User: The target is a phospholipase D-like domain-containing protein from Burkholderia.

Target sequence: MLHEFDRAQHDILVINPYLILVPALREVLERKQREGVRVSLVSASLASTAQEFPAVGRAYADQLPGLVNAGIEVREYHDRENRMMHAKLVRIDGHRYYLGSYNFDPLSAHANTENGLWMDIPEDGADPLRDSVAFYLSHSSPVAGADGRLLEDPDARCRAAGCGGAWGWVTGLIWGYL

Starting minibinder: SIEEILKKFFKLFPKAVEIARSSDAENSILIRALFILDIVEGGNLNNPKVMKILYKQVDKLEKQIEEYKKER

Advisor: All structures and binding effects here are predictions from modelled interfaces, not measurements.

User: What does Asn27→Asp do to the binder?

Advisor: Asn27 hydrogen-bonds to the backbone of target Ile20. The change is a predicted loss, with no reliable placement on the target. Aspartate's side chain cannot donate a hydrogen bond, which may be what this backbone needs.

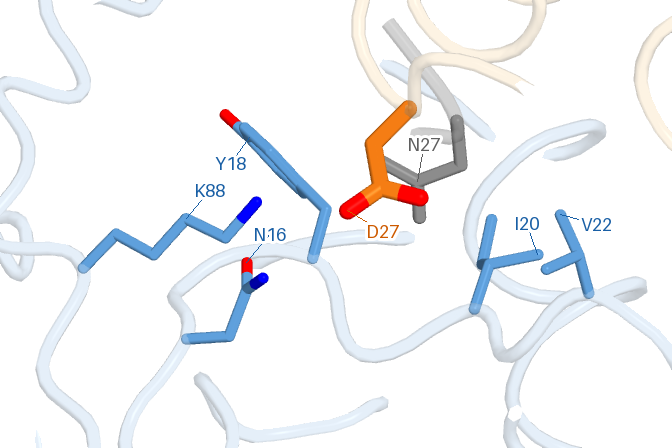
Asn27→Asp overlaid on the earlier pose near target Ile20 and Val22, with the old side chain gray, the new orange and target residues blue. Each close-up shows one of several predicted models, with close polar atoms joined by dashes; a bond that most other predictions lack is treated as absent in the text.

User: And Asn27→Asp with Ala25→Val, Gln57→Glu and Glu67→Lys?

Advisor: Besides Asn27's bond, Ala25 touches target Met1 and Leu2, and Gln57 target Pro106; Glu67 has no lasting partner. This variant is also expected to reduce affinity. Its placement is uncertain, and Asp27 may again contribute.

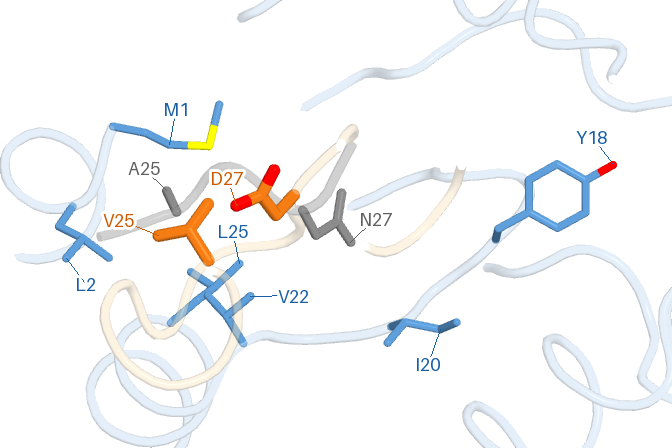
Asn27→Asp and Ala25→Val overlaid on the earlier pose near target Met1, Leu2 and Ile20.

User: What about Asp24→Glu?

Advisor: Asp24 rests against target Leu2. Predicted binding is about the same, so the start remains the current lead. Glu24 keeps the charge and the contact, while binder Leu37 picks up target Val170.

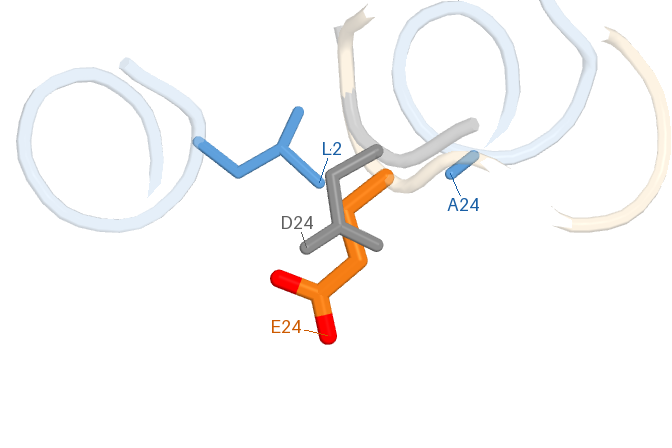
Asp24→Glu beside target Leu2 and Ala24.

User: Arg21→Tyr, Asp24→Val and Glu41→Ile together?

Advisor: Arg21 grazes target Pro23, Ile174 and Gly176, Asp24 meets target Leu2, and Glu41 lies against target Trp167. By the model, this variant is less likely to bind. No dependable pose emerges to show which change is responsible.

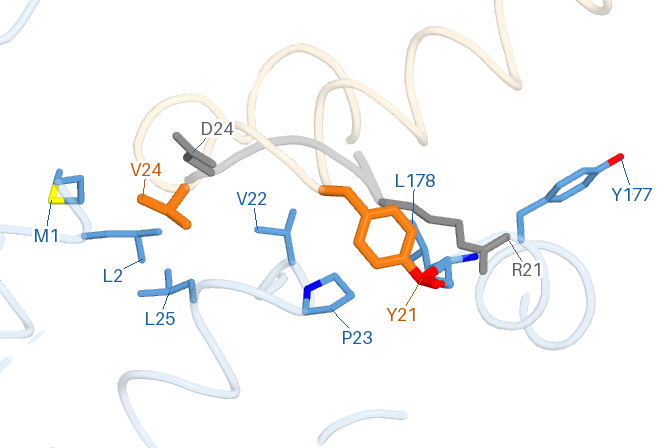
Arg21→Tyr and Asp24→Val near target Leu2, Pro23 and Tyr177.

User: How about Leu34→Ile, Leu37→Phe and Glu41→Leu?

Advisor: In the binder's second helix, Leu34 contacts target Val56 and Ile174, and the other two contact target Trp167. Expected affinity hardly moves, and the changes are dropped. Ile34 meets target Ile20, Ala55 and Val56, Phe37 target Val170, and Leu41 target Trp167; Asn27 adds a bond to target Val22's backbone. The new contacts may simply offset those lost.

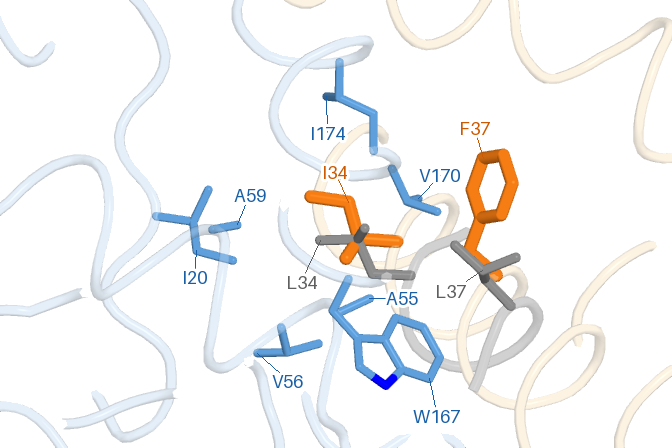
Leu34→Ile and Leu37→Phe near target Ala55, Val56 and Val170.

User: What does Val17→Leu do?

Advisor: Val17, in the first helix, only brushes target Leu173 and Ile174. The result is a large predicted gain, and this becomes the current lead. Leu17 nestles against target Ile174 and Tyr177, probably because its extra length closes a hydrophobic gap. Elsewhere, Asn27 gains a backbone bond to target Val22, and Leu30 reaches target Ile20.

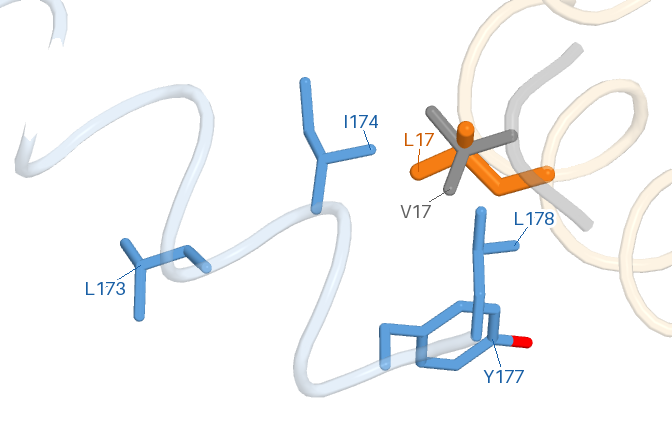
Val17→Leu beside target Leu173, Ile174 and Tyr177.

User: From there, Arg21→Trp?

Advisor: Arg21 now hydrogen-bonds to target Tyr177 and lies against it and target Leu178. Tryptophan is expected to reduce affinity sharply. The binder has no convincing placement, perhaps because a rigid ring cannot mimic arginine's flexible reach and polar tip.

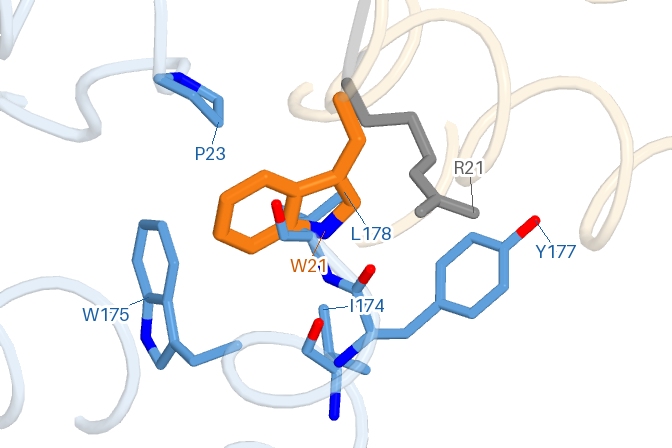
Arg21→Trp overlaid on the earlier pose near target Tyr177 and Leu178.

User: And Leu17→Phe, Arg21→Lys and Asp38→Phe?

Advisor: Leu17 and Arg21 cover target Ile174, Tyr177 and Leu178. Asp38 touches target Phe53, Pro54 and Ala55, bonding to the backbone of target Ala55 and Val56. The predicted loss is large, with no trustworthy pose. Phe38 cannot make those bonds and may crowd the site, though the other changes could also matter.

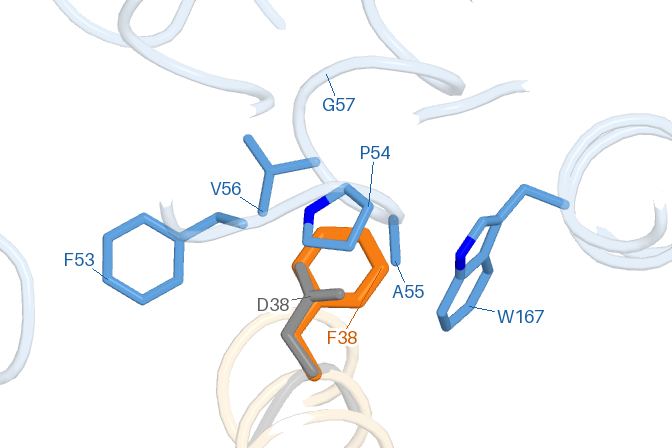
Asp38→Phe overlaid on the earlier pose near target Phe53, Ala55 and Val56.

User: What of Glu26→Asp, Asn27→Ser and Glu41→Met?

Advisor: Glu26 sits near the like-charged target Glu114, Asn27 bonds to the backbone of target Ile20 and Val22, and Glu41 touches target Trp167. This variant is expected to enhance affinity and becomes the current lead. Asp26 grazes target Val22, Ser27 keeps the backbone bonds, and Met41 stays on target Trp167. Less repulsion and a greasier partner for the tryptophan are plausible reasons, but neither is isolated.

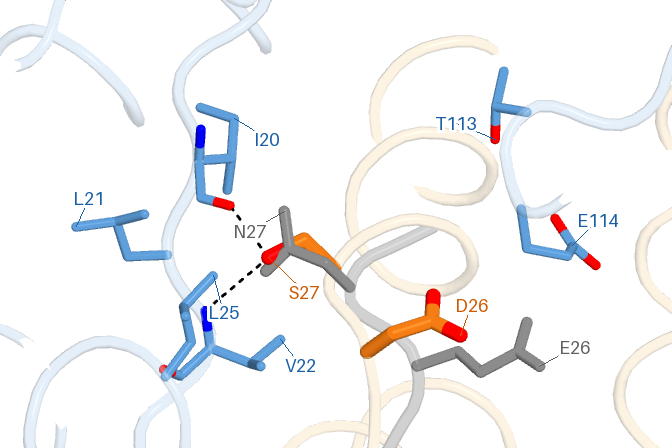
Asn27→Ser and Glu26→Asp near target Ile20, Val22 and Glu114.

User: Next, Phe35→Met, Asp38→Ser, Lys56→Glu and Arg72→Gln?

Advisor: Phe35 contacts target Tyr18, Phe53, Val56, Phe104 and Pro106, and Asp38 holds the target's Phe53 to Val56 stretch. Lys56 skims target Ala109, while Arg72 has no regular partner. A predicted gain makes this the current lead.

Met35 keeps target Tyr18 and Phe53, Ser38 touches target Phe53 and bonds to target Ala55's backbone, and Glu56 and Gln72 make no stable contact. Leu34 gains target Ala55 and Val56, and Met41 target Val170, while Leu37 leaves target Trp167. Smaller side chains may let the helix settle better, though no single change can take the credit.

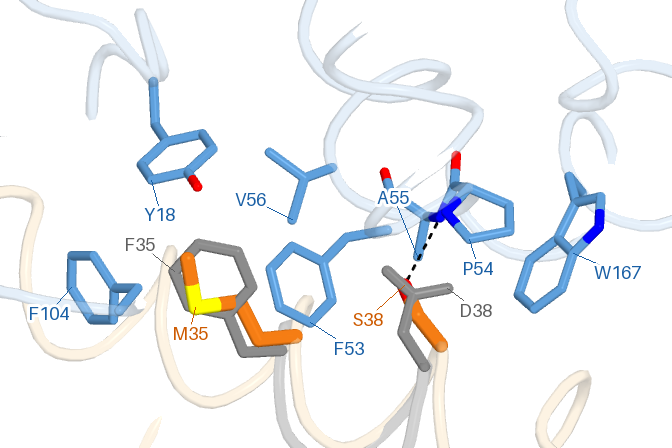
Asp38→Ser and Phe35→Met near target Tyr18, Phe53 and Ala55.

User: What happens with Leu34→Arg?

Advisor: Leu34 sits on target Ala55 and Val56. The model makes this variant far less likely to bind and cannot place it reliably. Burying a long, charged side chain in that nonpolar patch is probably costly.

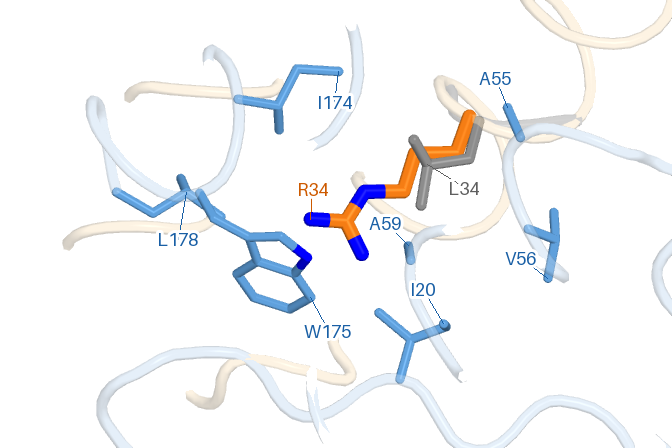
Leu34→Arg overlaid on the earlier pose near target Ala55 and Val56.

User: And Phe13→Arg, Arg21→Thr, Leu34→Ile and Ser38→Met?

Advisor: Phe13 touches target Ile174, Arg21 holds target Tyr177 and Leu178, and Leu34 and Ser38 cover target Phe53, Ala55 and Val56. A large predicted loss follows, with the pose unresolved. Ile34 appeared in an earlier neutral variant, so suspicion falls more on the other changes, which remove an aromatic contact and alter hydrogen-bonding side chains.

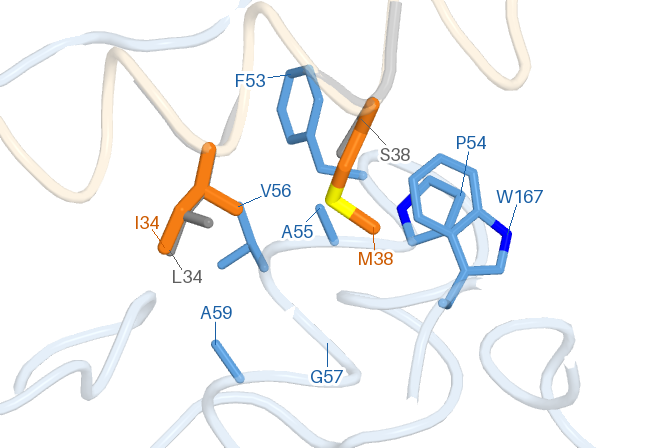
Ser38→Met and Leu34→Ile overlaid on the earlier pose near target Phe53, Ala55 and Val56.

User: How does Lys60→Val fare?

Advisor: Lys60, in the third helix, has no persistent contact now. The change is predicted to be neutral and is not kept. Val60 just brushes target Ala111 and Asn112, and Leu30 loses target Leu178. The position seems peripheral.

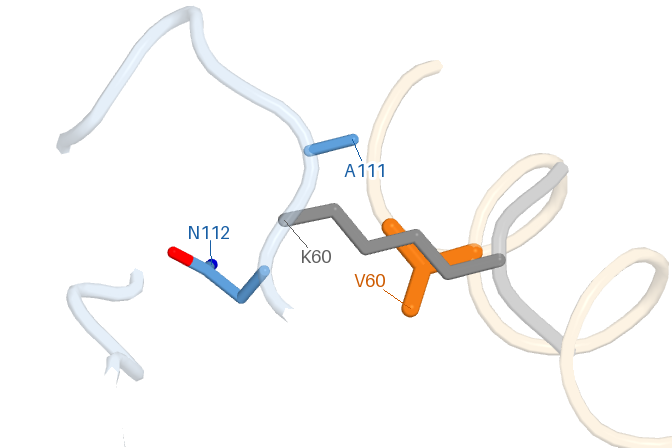
Lys60→Val beside target Ala111 and Asn112.

User: What about Leu30→Met, Leu37→Asn, Gln57→Ala and Lys60→Arg?

Advisor: Leu30 nests among target Ile20, Val22, Trp175 and Leu178. Leu37 skims target Ala55, Trp167, Val170 and Ile174, while Gln57 and Lys60 lack regular partners. These changes are expected to reduce affinity greatly, and no clear pose remains. Losing leucine's shape at 30 or adding polarity at 37 could each disturb the hydrophobic face.

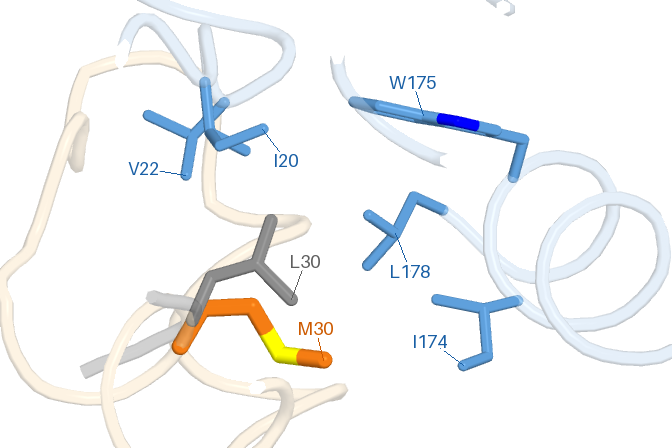
Leu30→Met overlaid on the earlier pose near target Ile20, Val22 and Trp175.

User: Ser22→Asn, Asp26→Ile and Gln64→Arg?

Advisor: Ser22 grazes target Ala24, Asp26 grazes target Val22, and Gln64 has no lasting contact. This is a predicted loss. Asn22 has no stable partner, but Ile26 meets target Asn16 and Leu21, Arg64 forms a salt bridge with target Glu114, and the binder's loop regains target Met1 and Leu2. However, Ser27's backbone bonds and a bond from Arg21 to target Tyr177 disappear, which may outweigh the additions.

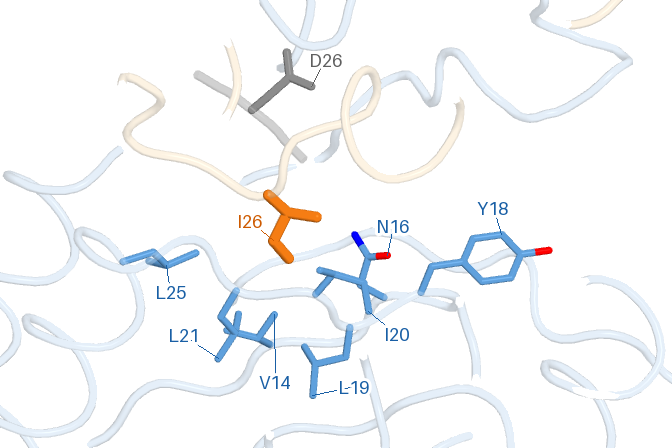
Asp26→Ile near target Asn16 and Leu21, with the old binder overlaid on the new pose.

User: And Ala25→Gly?

Advisor: Ala25 lightly touches target Val22. Modelled binding is essentially unchanged, so the current lead stays. Gly25 skims target Leu2, Val22, Ala24 and Leu25, and Arg21 loses a bond to target Tyr177. The alanine's methyl group apparently contributes little.

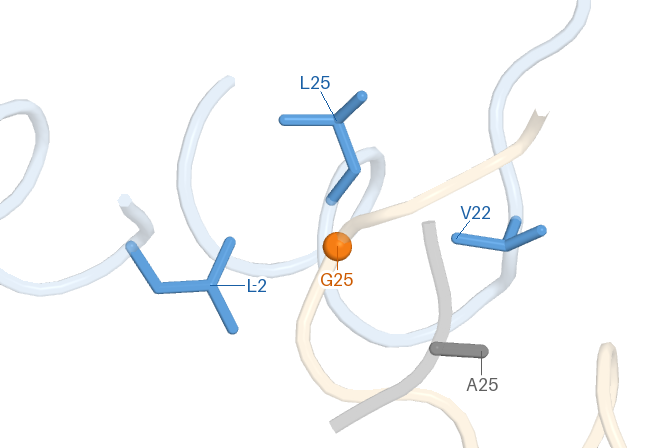
Ala25→Gly near target Leu2, Val22 and Leu25, with the old binder overlaid on the new pose.

User: Which design is best overall, and what does this target want?

Advisor: The best carries Val17→Leu, Glu26→Asp, Asn27→Ser, Phe35→Met, Asp38→Ser, Glu41→Met, Lys56→Glu and Arg72→Gln. By the model, it is far more likely to bind than the start, and its interface is confidently predicted.

Final sequence: SIEEILKKFFKLFPKALEIARSSDADSSILIRALMILSIVMGGNLNNPKVMKILYEQVDKLEKQIEEYKKEQ

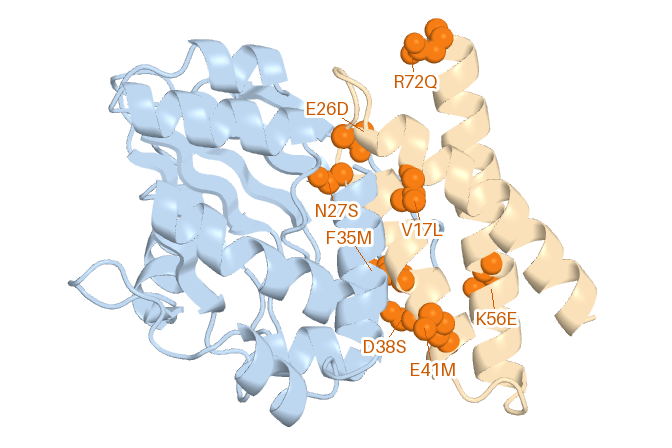
The final complex, with the target pale blue, the binder pale orange and side chains that differ from the start as orange spheres.

The predictions favor a hydrophobic face across the binder's first two helices. Leucine at 17, against target Ile174 and Tyr177, is the clearest single gain, with Phe13 alongside. Leu30 and Ile31 cover the region around target Ile20, Leu34 sits on target Ala55 and Val56, Met35 and Ile39 meet target Phe53, and Met41 meets target Trp167 and Val170.

They also favor a few polar anchors on the binder: arginine at 21 for target Tyr177, a small neutral donor at 27 for the backbone of target Ile20 and Val22, and a small hydrogen-bonding residue at 38 for target Ala55's backbone.

They disfavor aspartate at 27, tryptophan at 21 and arginine at 34. Bulky residues at 38, and new contacts gained at the anchors' expense, also look unfavorable, though that evidence comes only from combined changes.